A site built largely of alanine and proline offers a binder few long side chains to grip and few charges to pair with. That is the problem posed here by a bacterial DUF1330 domain-containing protein, whose mostly helical site also includes serine, threonine, isoleucine, phenylalanine and lysine.

Target sequence: MKPKGTLWIAAFAALVVPMRVAHPQPSPTATAPAYYISEFELTDAEGIKPYSAAVESTFTPFGGRYVVRGGQAKSLEGDATKRVVIIAFPSFEQAQGWYDSPAYRAIQPIRHRSAKSRVYIVEGLRPEPN

Starting minibinder, 71 residues: QNQQNTEGLSPEEKRKKLEFLLKSAESYIKTLKILQKHGLGPESDDAQTLIRELAKAEEEAAEIERQLAAQ

A model of the two together, with the target as the first chain:
Amino acid sequence: MKPKGTLWIAAFAALVVPMRVAHPQPSPTATAPAYYISEFELTDAEGIKPYSAAVESTFTPFGGRYVVRGGQAKSLEGDATKRVVIIAFPSFEQAQGWYDSPAYRAIQPIRHRSAKSRVYIVEGLRPEPN
Amino acid sequence: QNQQNTEGLSPEEKRKKLEFLLKSAESYIKTLKILQKHGLGPESDDAQTLIRELAKAEEEAAEIERQLAAQ
Repeated sequence: MKPKGTLWIAAFAALVVPMRVAHPQPSPTATAPAYYISEFELTDAEGIKPYSAAVESTFTPFGGRYVVRGGQAKSLEGDATKRVVIIAFPSFEQAQGWYDSPAYRAIQPIRHRSAKSRVYIVEGLRPEPN
Repeated sequence: QNQQNTEGLSPEEKRKKLEFLLKSAESYIKTLKILQKHGLGPESDDAQTLIRELAKAEEEAAEIERQLAAQ
């Protein structure tokens, strides 16, 4: 008997608990953005190209967008950084869902064999109501 | 009652899951086309992984469609 598909699809993003208490500020409708940050050094500049070309197709369903894509980085203090990619997402849950997604996991090995990188997700500031 | 009718999901939860599966399949197809364009065609390990995931998404979507039609 094969198990049927279950609720554990990445789209199960109802983690945000509804707030039923009236507040002067509409906190439940304002979700903080999140940012995937990759600090990387290419070890195979040709080998990374399929990954670089494909990664956007993997994050678009999660609302991702580039805000930094390997532009100039100037080290001011500490160890020198090489290059940076920053992808913005509407929420931490969407960023995590993308990182764990089958499409991204399928291309991830291309990055692993073509670059040394330090990758992480950070929560941004909630938008302020006007 | 047991939460498992056949799947345990409400019709609305099934429709949301179906929508996500279809978006995912579209993303997998776009990704495969890009990989092929860069020399990682269907024979590559990278593409093979994604081909399997596409088939799984399509199969799960078809099952949800059958469940919705039976209601």

None of these binders has been made or tested, and both structures and outcomes are computed. Each variant makes swaps in the running best, initially the starting binder.

## Position 35

What does K17R+L35F+E63D do, when only L35 touches the target, at I107? Predicted affinity falls. F35 reaches target P50, I107 and I110, but the binder shifts and loses some contacts elsewhere, so the ring may be too bulky.

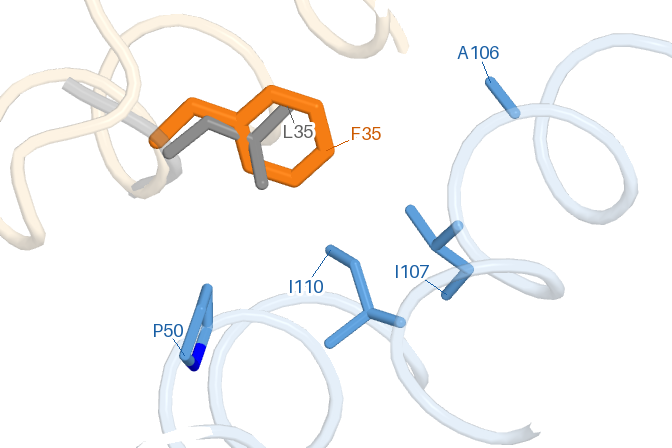
L35F near target P50, I107 and I110, with the old side chain gray, the new orange and target residues blue. In every panel, a dashed line is a polar contact in that particular model; only those that persist from model to model count as bonds in the text.

## Positions 20, 27 and 31

In the binder's first helix, F20 rests against target F62, S27 meets target P61, and both S27 and T31 hydrogen-bond to target S57. How does F20M+S27A+T31I fare? It is expected to be a far weaker binder. No reliable complex emerges, so contacts cannot identify the cause.

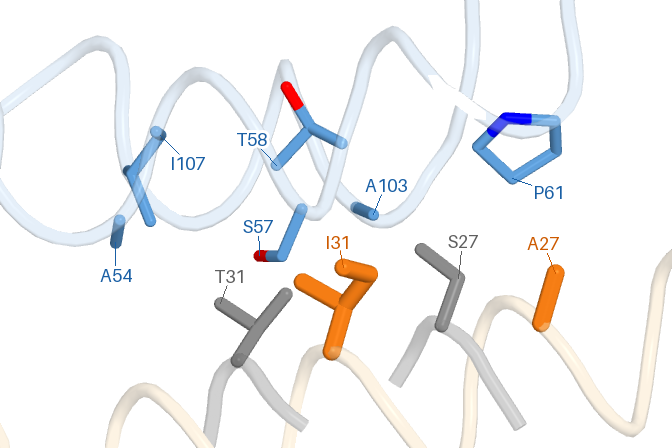
T31I and S27A overlaid on the earlier pose, near target S57, T58 and P61.

## Positions 9 and 34

Does L9Y+I34V matter, with L9 outside the interface and I34 covering target A53 and A54? Predicted affinity hardly moves, and the swaps are not kept. V34 covers both alanines, suggesting that isoleucine's extra carbon is dispensable.

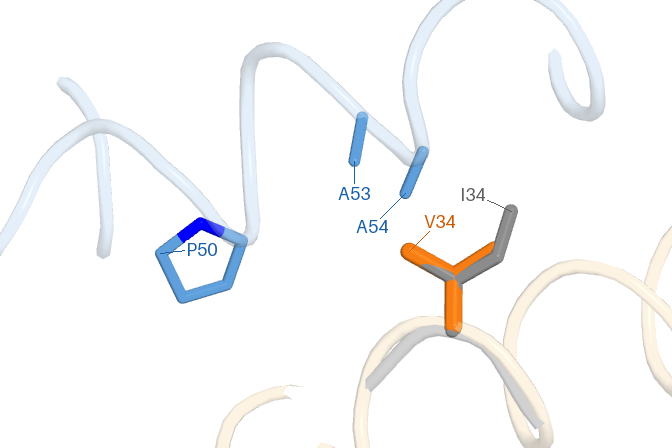
I34V beside target A53 and A54.

## Positions 34 and 60

What about I34T+E60W, which replaces that same isoleucine and a glutamate with no target partner? Predicted affinity falls. T34 still meets target A53 and A54, but the binder docks differently. A hydroxyl probably suits those methyl groups poorly.

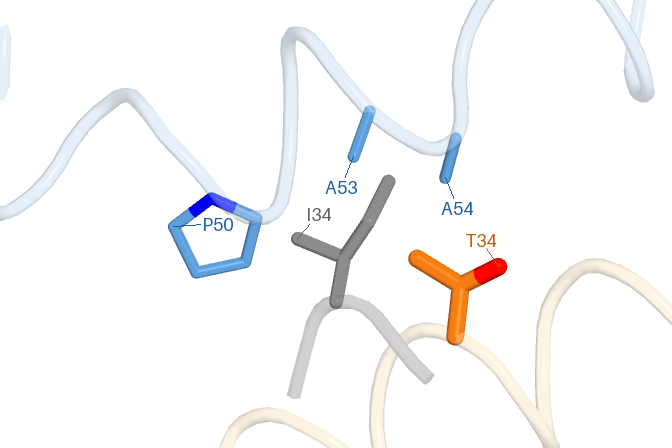
I34T beside target A53 and A54.

## Positions 21, 46 and 50

In the binder's second helix, D46 touches target I110 and forms a salt bridge with target R113, while L50 covers target A103 and A106. What follows from L21S+D46P+L50F, which also replaces the noncontacting L21? Predicted affinity falls steeply. The binder sits differently, with none of the new residues holding the target. Proline, lacking a backbone amide hydrogen, may disturb the helix.

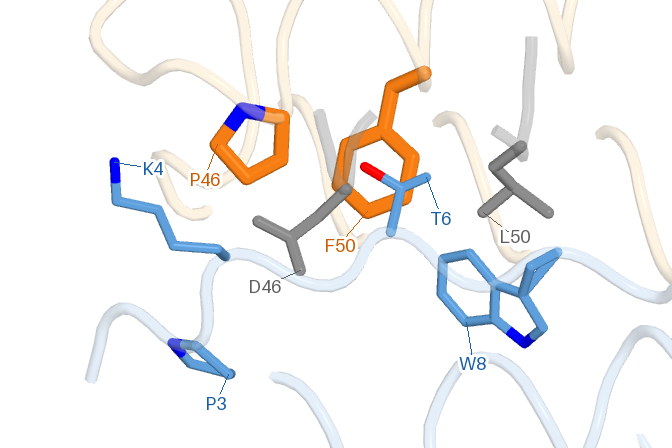
D46P and L50F with target P3, K4, T6 and W8.

## Positions 21 and 49

How does L21F+T49S compare, given that only T49 meets the target, at A106? Expected binding is about the same, and the running best stands. S49 merely grazes that alanine and binder F20 leaves target F62, apparently at little net cost.

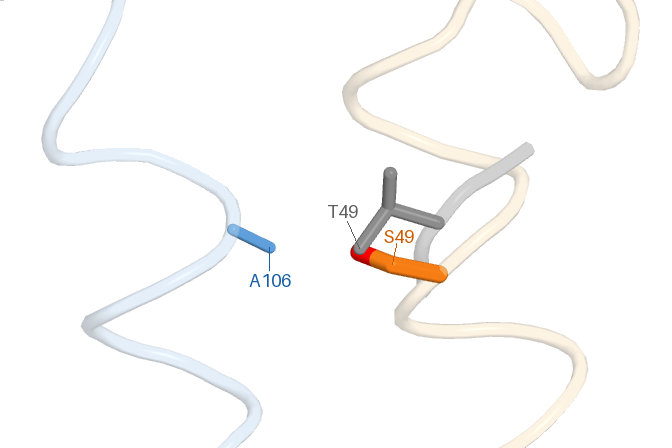
T49S beside target A106.

## Positions 7, 38 and 50

Binder H38 lies against target P50, L50 covers target A103 and A106, and E7 has no partner. What does E7D+H38F+L50F bring? Predicted affinity stays about level, so nothing carries forward. F38 spreads over target K49, P50 and A53, perhaps offsetting lost contacts at binder positions 50 and 53 and the broken salt bridge.

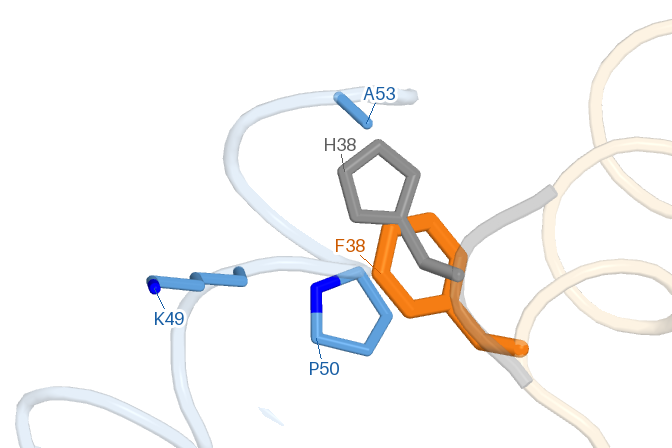
H38F with target K49, P50 and A53.

## Positions 34 and 67

What happens when I34E+Q67V replaces the isoleucine over target A53 and A54, plus a glutamine outside the interface? A much weaker binder is expected. E34 stays on the alanines, in a different docking arrangement. Burying a charge against methyl groups is probably costly.

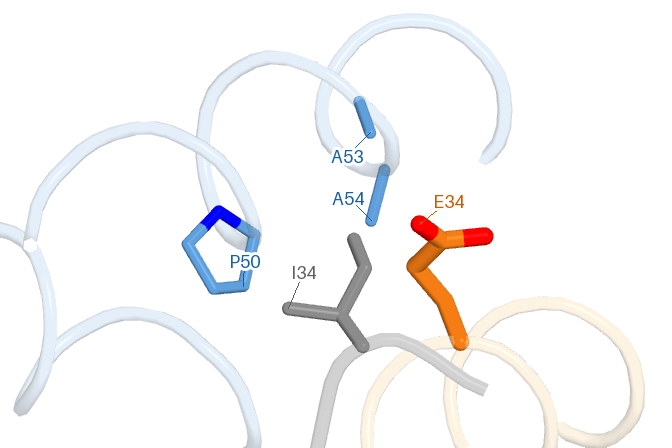
I34E near target P50, A53 and A54.

## Positions 30 and 34

And K30S+I34A, which shortens the lysine on target S57 and that same isoleucine? Predicted affinity is essentially unchanged, leaving the starting binder in place. S30 only brushes target S57, A34 retains both alanine contacts, and binder L35 gains target P50. At position 34, being nonpolar seems to matter more than size.

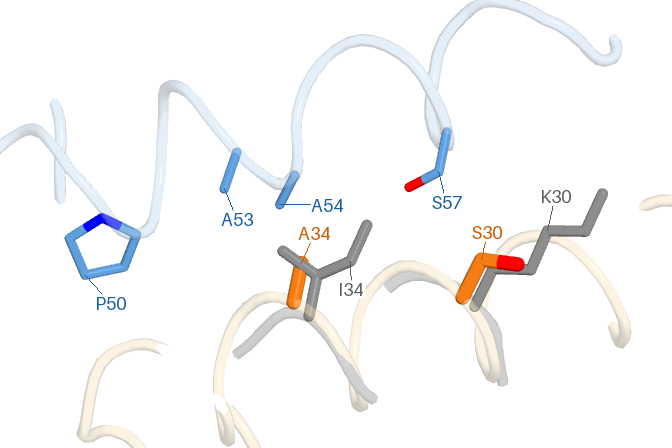
I34A and K30S with target A53, A54 and S57.

## Positions 7, 20 and 35

With E7 making no contact, F20 on target F62 and L35 on target I107, what does E7F+F20I+L35Q do? Predicted affinity falls sharply, and the binder cannot be placed reliably. Losing the aromatic ring or putting an amide against isoleucine could each contribute.

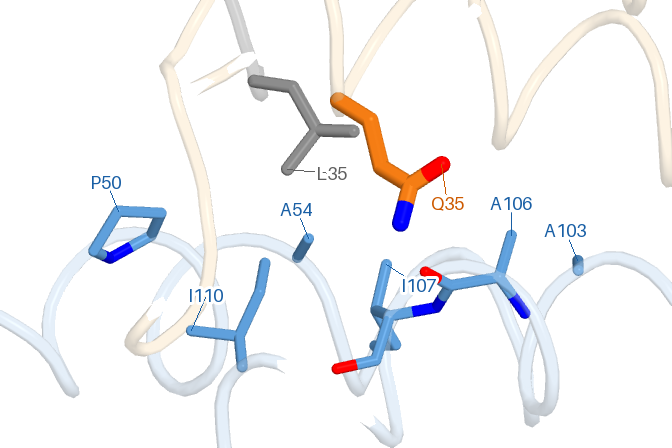
L35Q overlaid on the earlier pose, near target P50, I107 and I110.

## Positions 6, 31 and 46

T6 lies in a binder loop without target contact, T31 hydrogen-bonds to target S57, and D46 meets target I110 and R113. Where does T6I+T31I+D46I lead? Predicted affinity rises, and this becomes the running best. I31 nestles against target S57 and T58, and I46 against target A106 and I110. Nonpolar packing seems to outweigh the lost hydrogen bond and salt bridge, perhaps because polar groups must shed water to pair up.

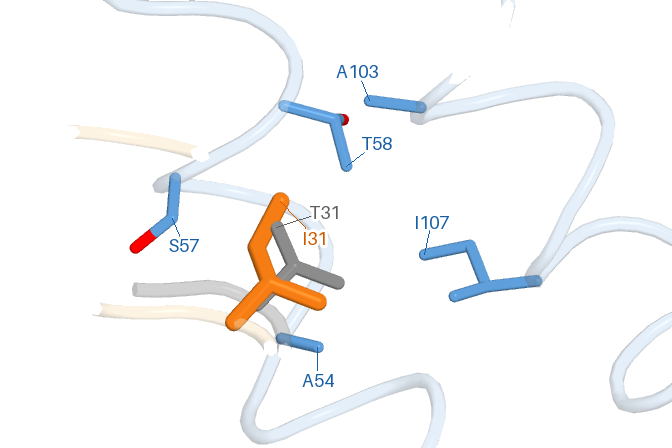
T31I among target A54, S57, T58 and I107.

## Positions 20 and 46

What comes of F20W+I46R, replacing the ring on target F62 and the new isoleucine on target A106 and I110? This variant is expected to be a far weaker binder, and it has no dependable pose. Tryptophan may be too large, or arginine ill suited to a nonpolar patch near target R113.

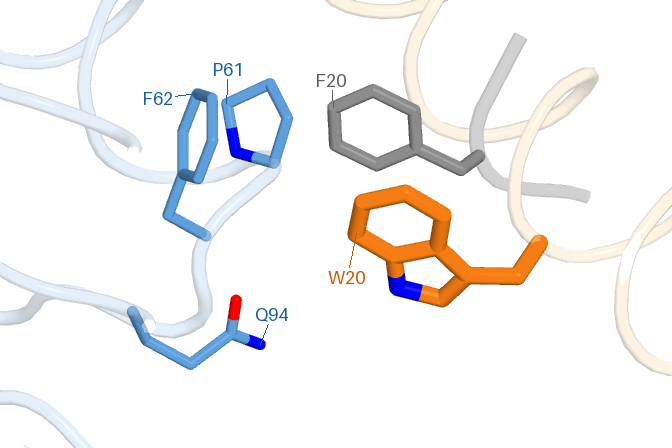
F20W overlaid on the earlier pose, near target P61, F62 and Q94.

## Positions 20 and 46 again

How do the same two contacts respond to F20M+I46H? Predicted affinity falls a long way. Neither new residue holds the target, and binder L50 slips off target A103. Flexible methionine and polar histidine may both be poor substitutes, though their effects cannot be separated.

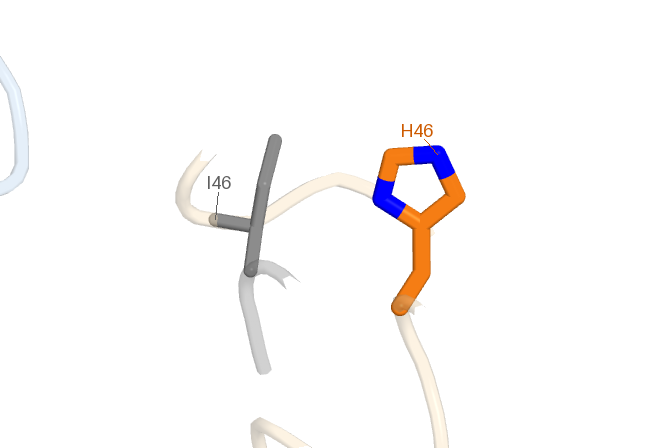
I46H with the old binder overlaid on the new pose and no target residue within drawing range.

## Positions 31 and 46

What if I31T+I46D restores the original residues in place of the isoleucines on target S57, T58, A106 and I110? Predicted affinity falls, although the hydrogen bond and salt bridge return. Because I6 remains, the earlier gain appears to come from positions 31 and 46, in unknown shares.

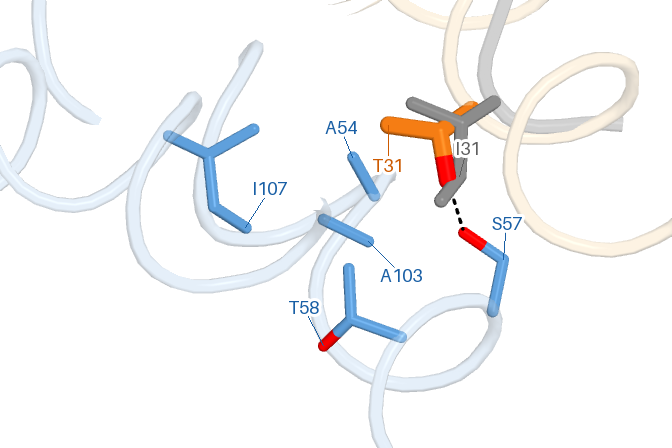
I31T among target A54, S57, T58 and I107.

## Positions 28, 30 and 53

Binder Y28 meets target A103, K30 skims target S57, and E53 leans on target P102. What is the effect of Y28L+K30L+E53W? A much weaker binder is predicted. The pose shifts, but each position keeps its partner, so the contacts do not explain the drop.

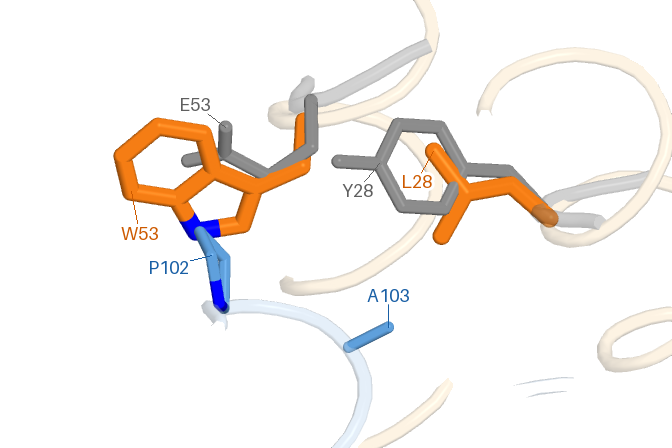
Y28L and E53W beside target P102 and A103.

## Positions 40 and 46

How does L40V+I46L fare, with loop residue L40 on target P50 and I46 on target A106 and I110? It is expected to be a weaker binder. L46 keeps both partners, while V40 loses the proline. Valine's shorter reach is a plausible cause, though leucine's shape at 46 may also matter.

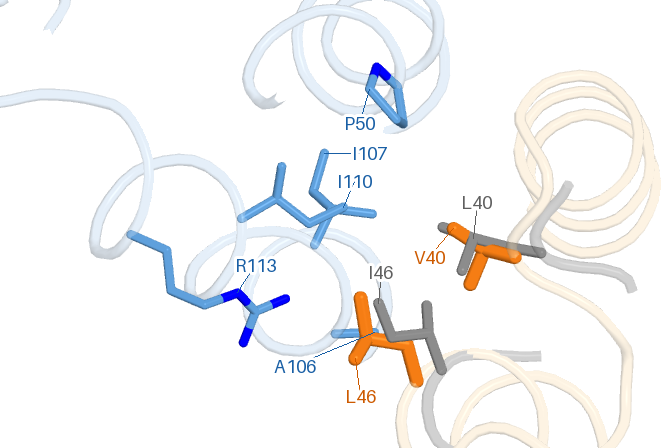
I46L and L40V with target P50, A106 and I110.

## Positions 23, 46 and 50

K23 grazes target P61, while I46 and L50 together cover target A103, A106 and I110. What does K23G+I46L+L50R change? Predicted affinity falls heavily, with no trustworthy complex to inspect. Arginine may bring an unpaired charge to the alanines, and glycine may loosen the first helix.

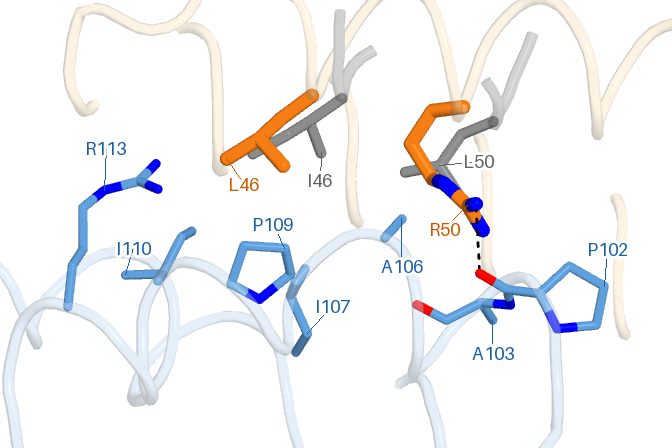
I46L and L50R overlaid on the earlier pose, near target A103, A106 and I110.

## Positions 31, 46 and 50

What of I31V+I46P+L50I, which alters that same second-helix pair and the isoleucine on target S57 and T58? The expected result is a far weaker binder. V31 makes only glancing contacts, and binder positions 46, 50 and 53 leave the target. Proline may again be distorting the second helix.

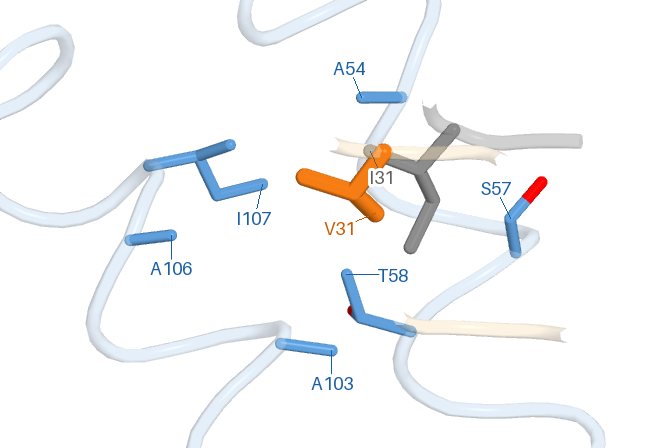
I31V among target A54, T58, A103 and I107.

## Positions 24 and 27

S24 has no steady partner, and S27 hydrogen-bonds to the backbone of target S57. How does S24L+S27A turn out? Predicted affinity rises, making this the running best. L24 reaches target P61 and F62, and A27 settles against that proline. The wider nonpolar contact probably repays the lost hydrogen bond. Since S27A and T31I both appear in improved variants, F20M becomes the likeliest cause of the drop with F20M+S27A+T31I.

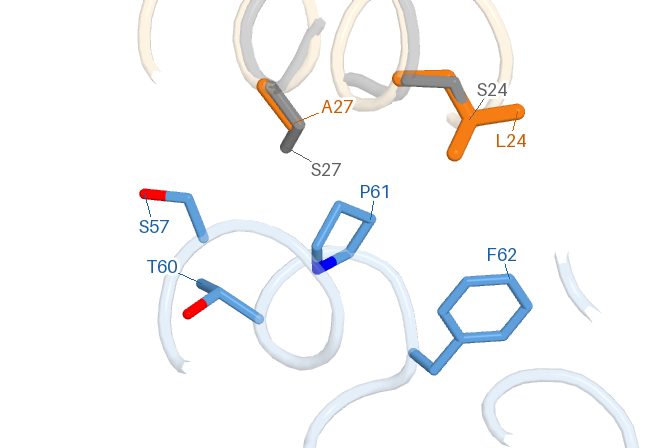
S27A and S24L with target S57, P61 and F62.

## What the target wants

The best design overall carries T6I+S24L+S27A+T31I+D46I. It is expected to be a far stronger binder than the start, and its interface is modelled with confidence.

Final sequence: QNQQNIEGLSPEEKRKKLEFLLKLAEAYIKILKILQKHGLGPESDIAQTLIRELAKAEEEAAEIERQLAAQ

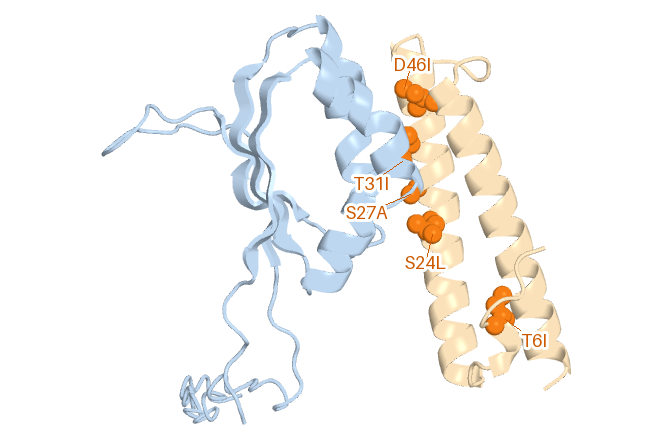
The final complex, with the target pale blue, the binder pale orange and side chains changed from the start as orange spheres.

The predictions favor a largely nonpolar face across both binder helices. On the first, F20 and L24 cover target P61 and F62, with small A27 alongside, while I31 fits against target S57 and T58. Position 34 tolerates isoleucine, valine or alanine over the target's alanines, and binder H38 and loop residue L40 meet target P50. On the second helix, aliphatic I46 and L50 cover target A103, A106 and I110. Binder Y28 and E53 complete the contact at target A103 and P102.

The predictions argue against replacing F20, adding polarity at 34, placing proline or arginine at 46, charging 50 or shortening 40, though each comes only in combination with other swaps. Extra bulk alone is not enough, as the variant with F35 suggests. Well-fitted hydrocarbon side chains are favored here, even at the price of hydrogen bonds and a salt bridge.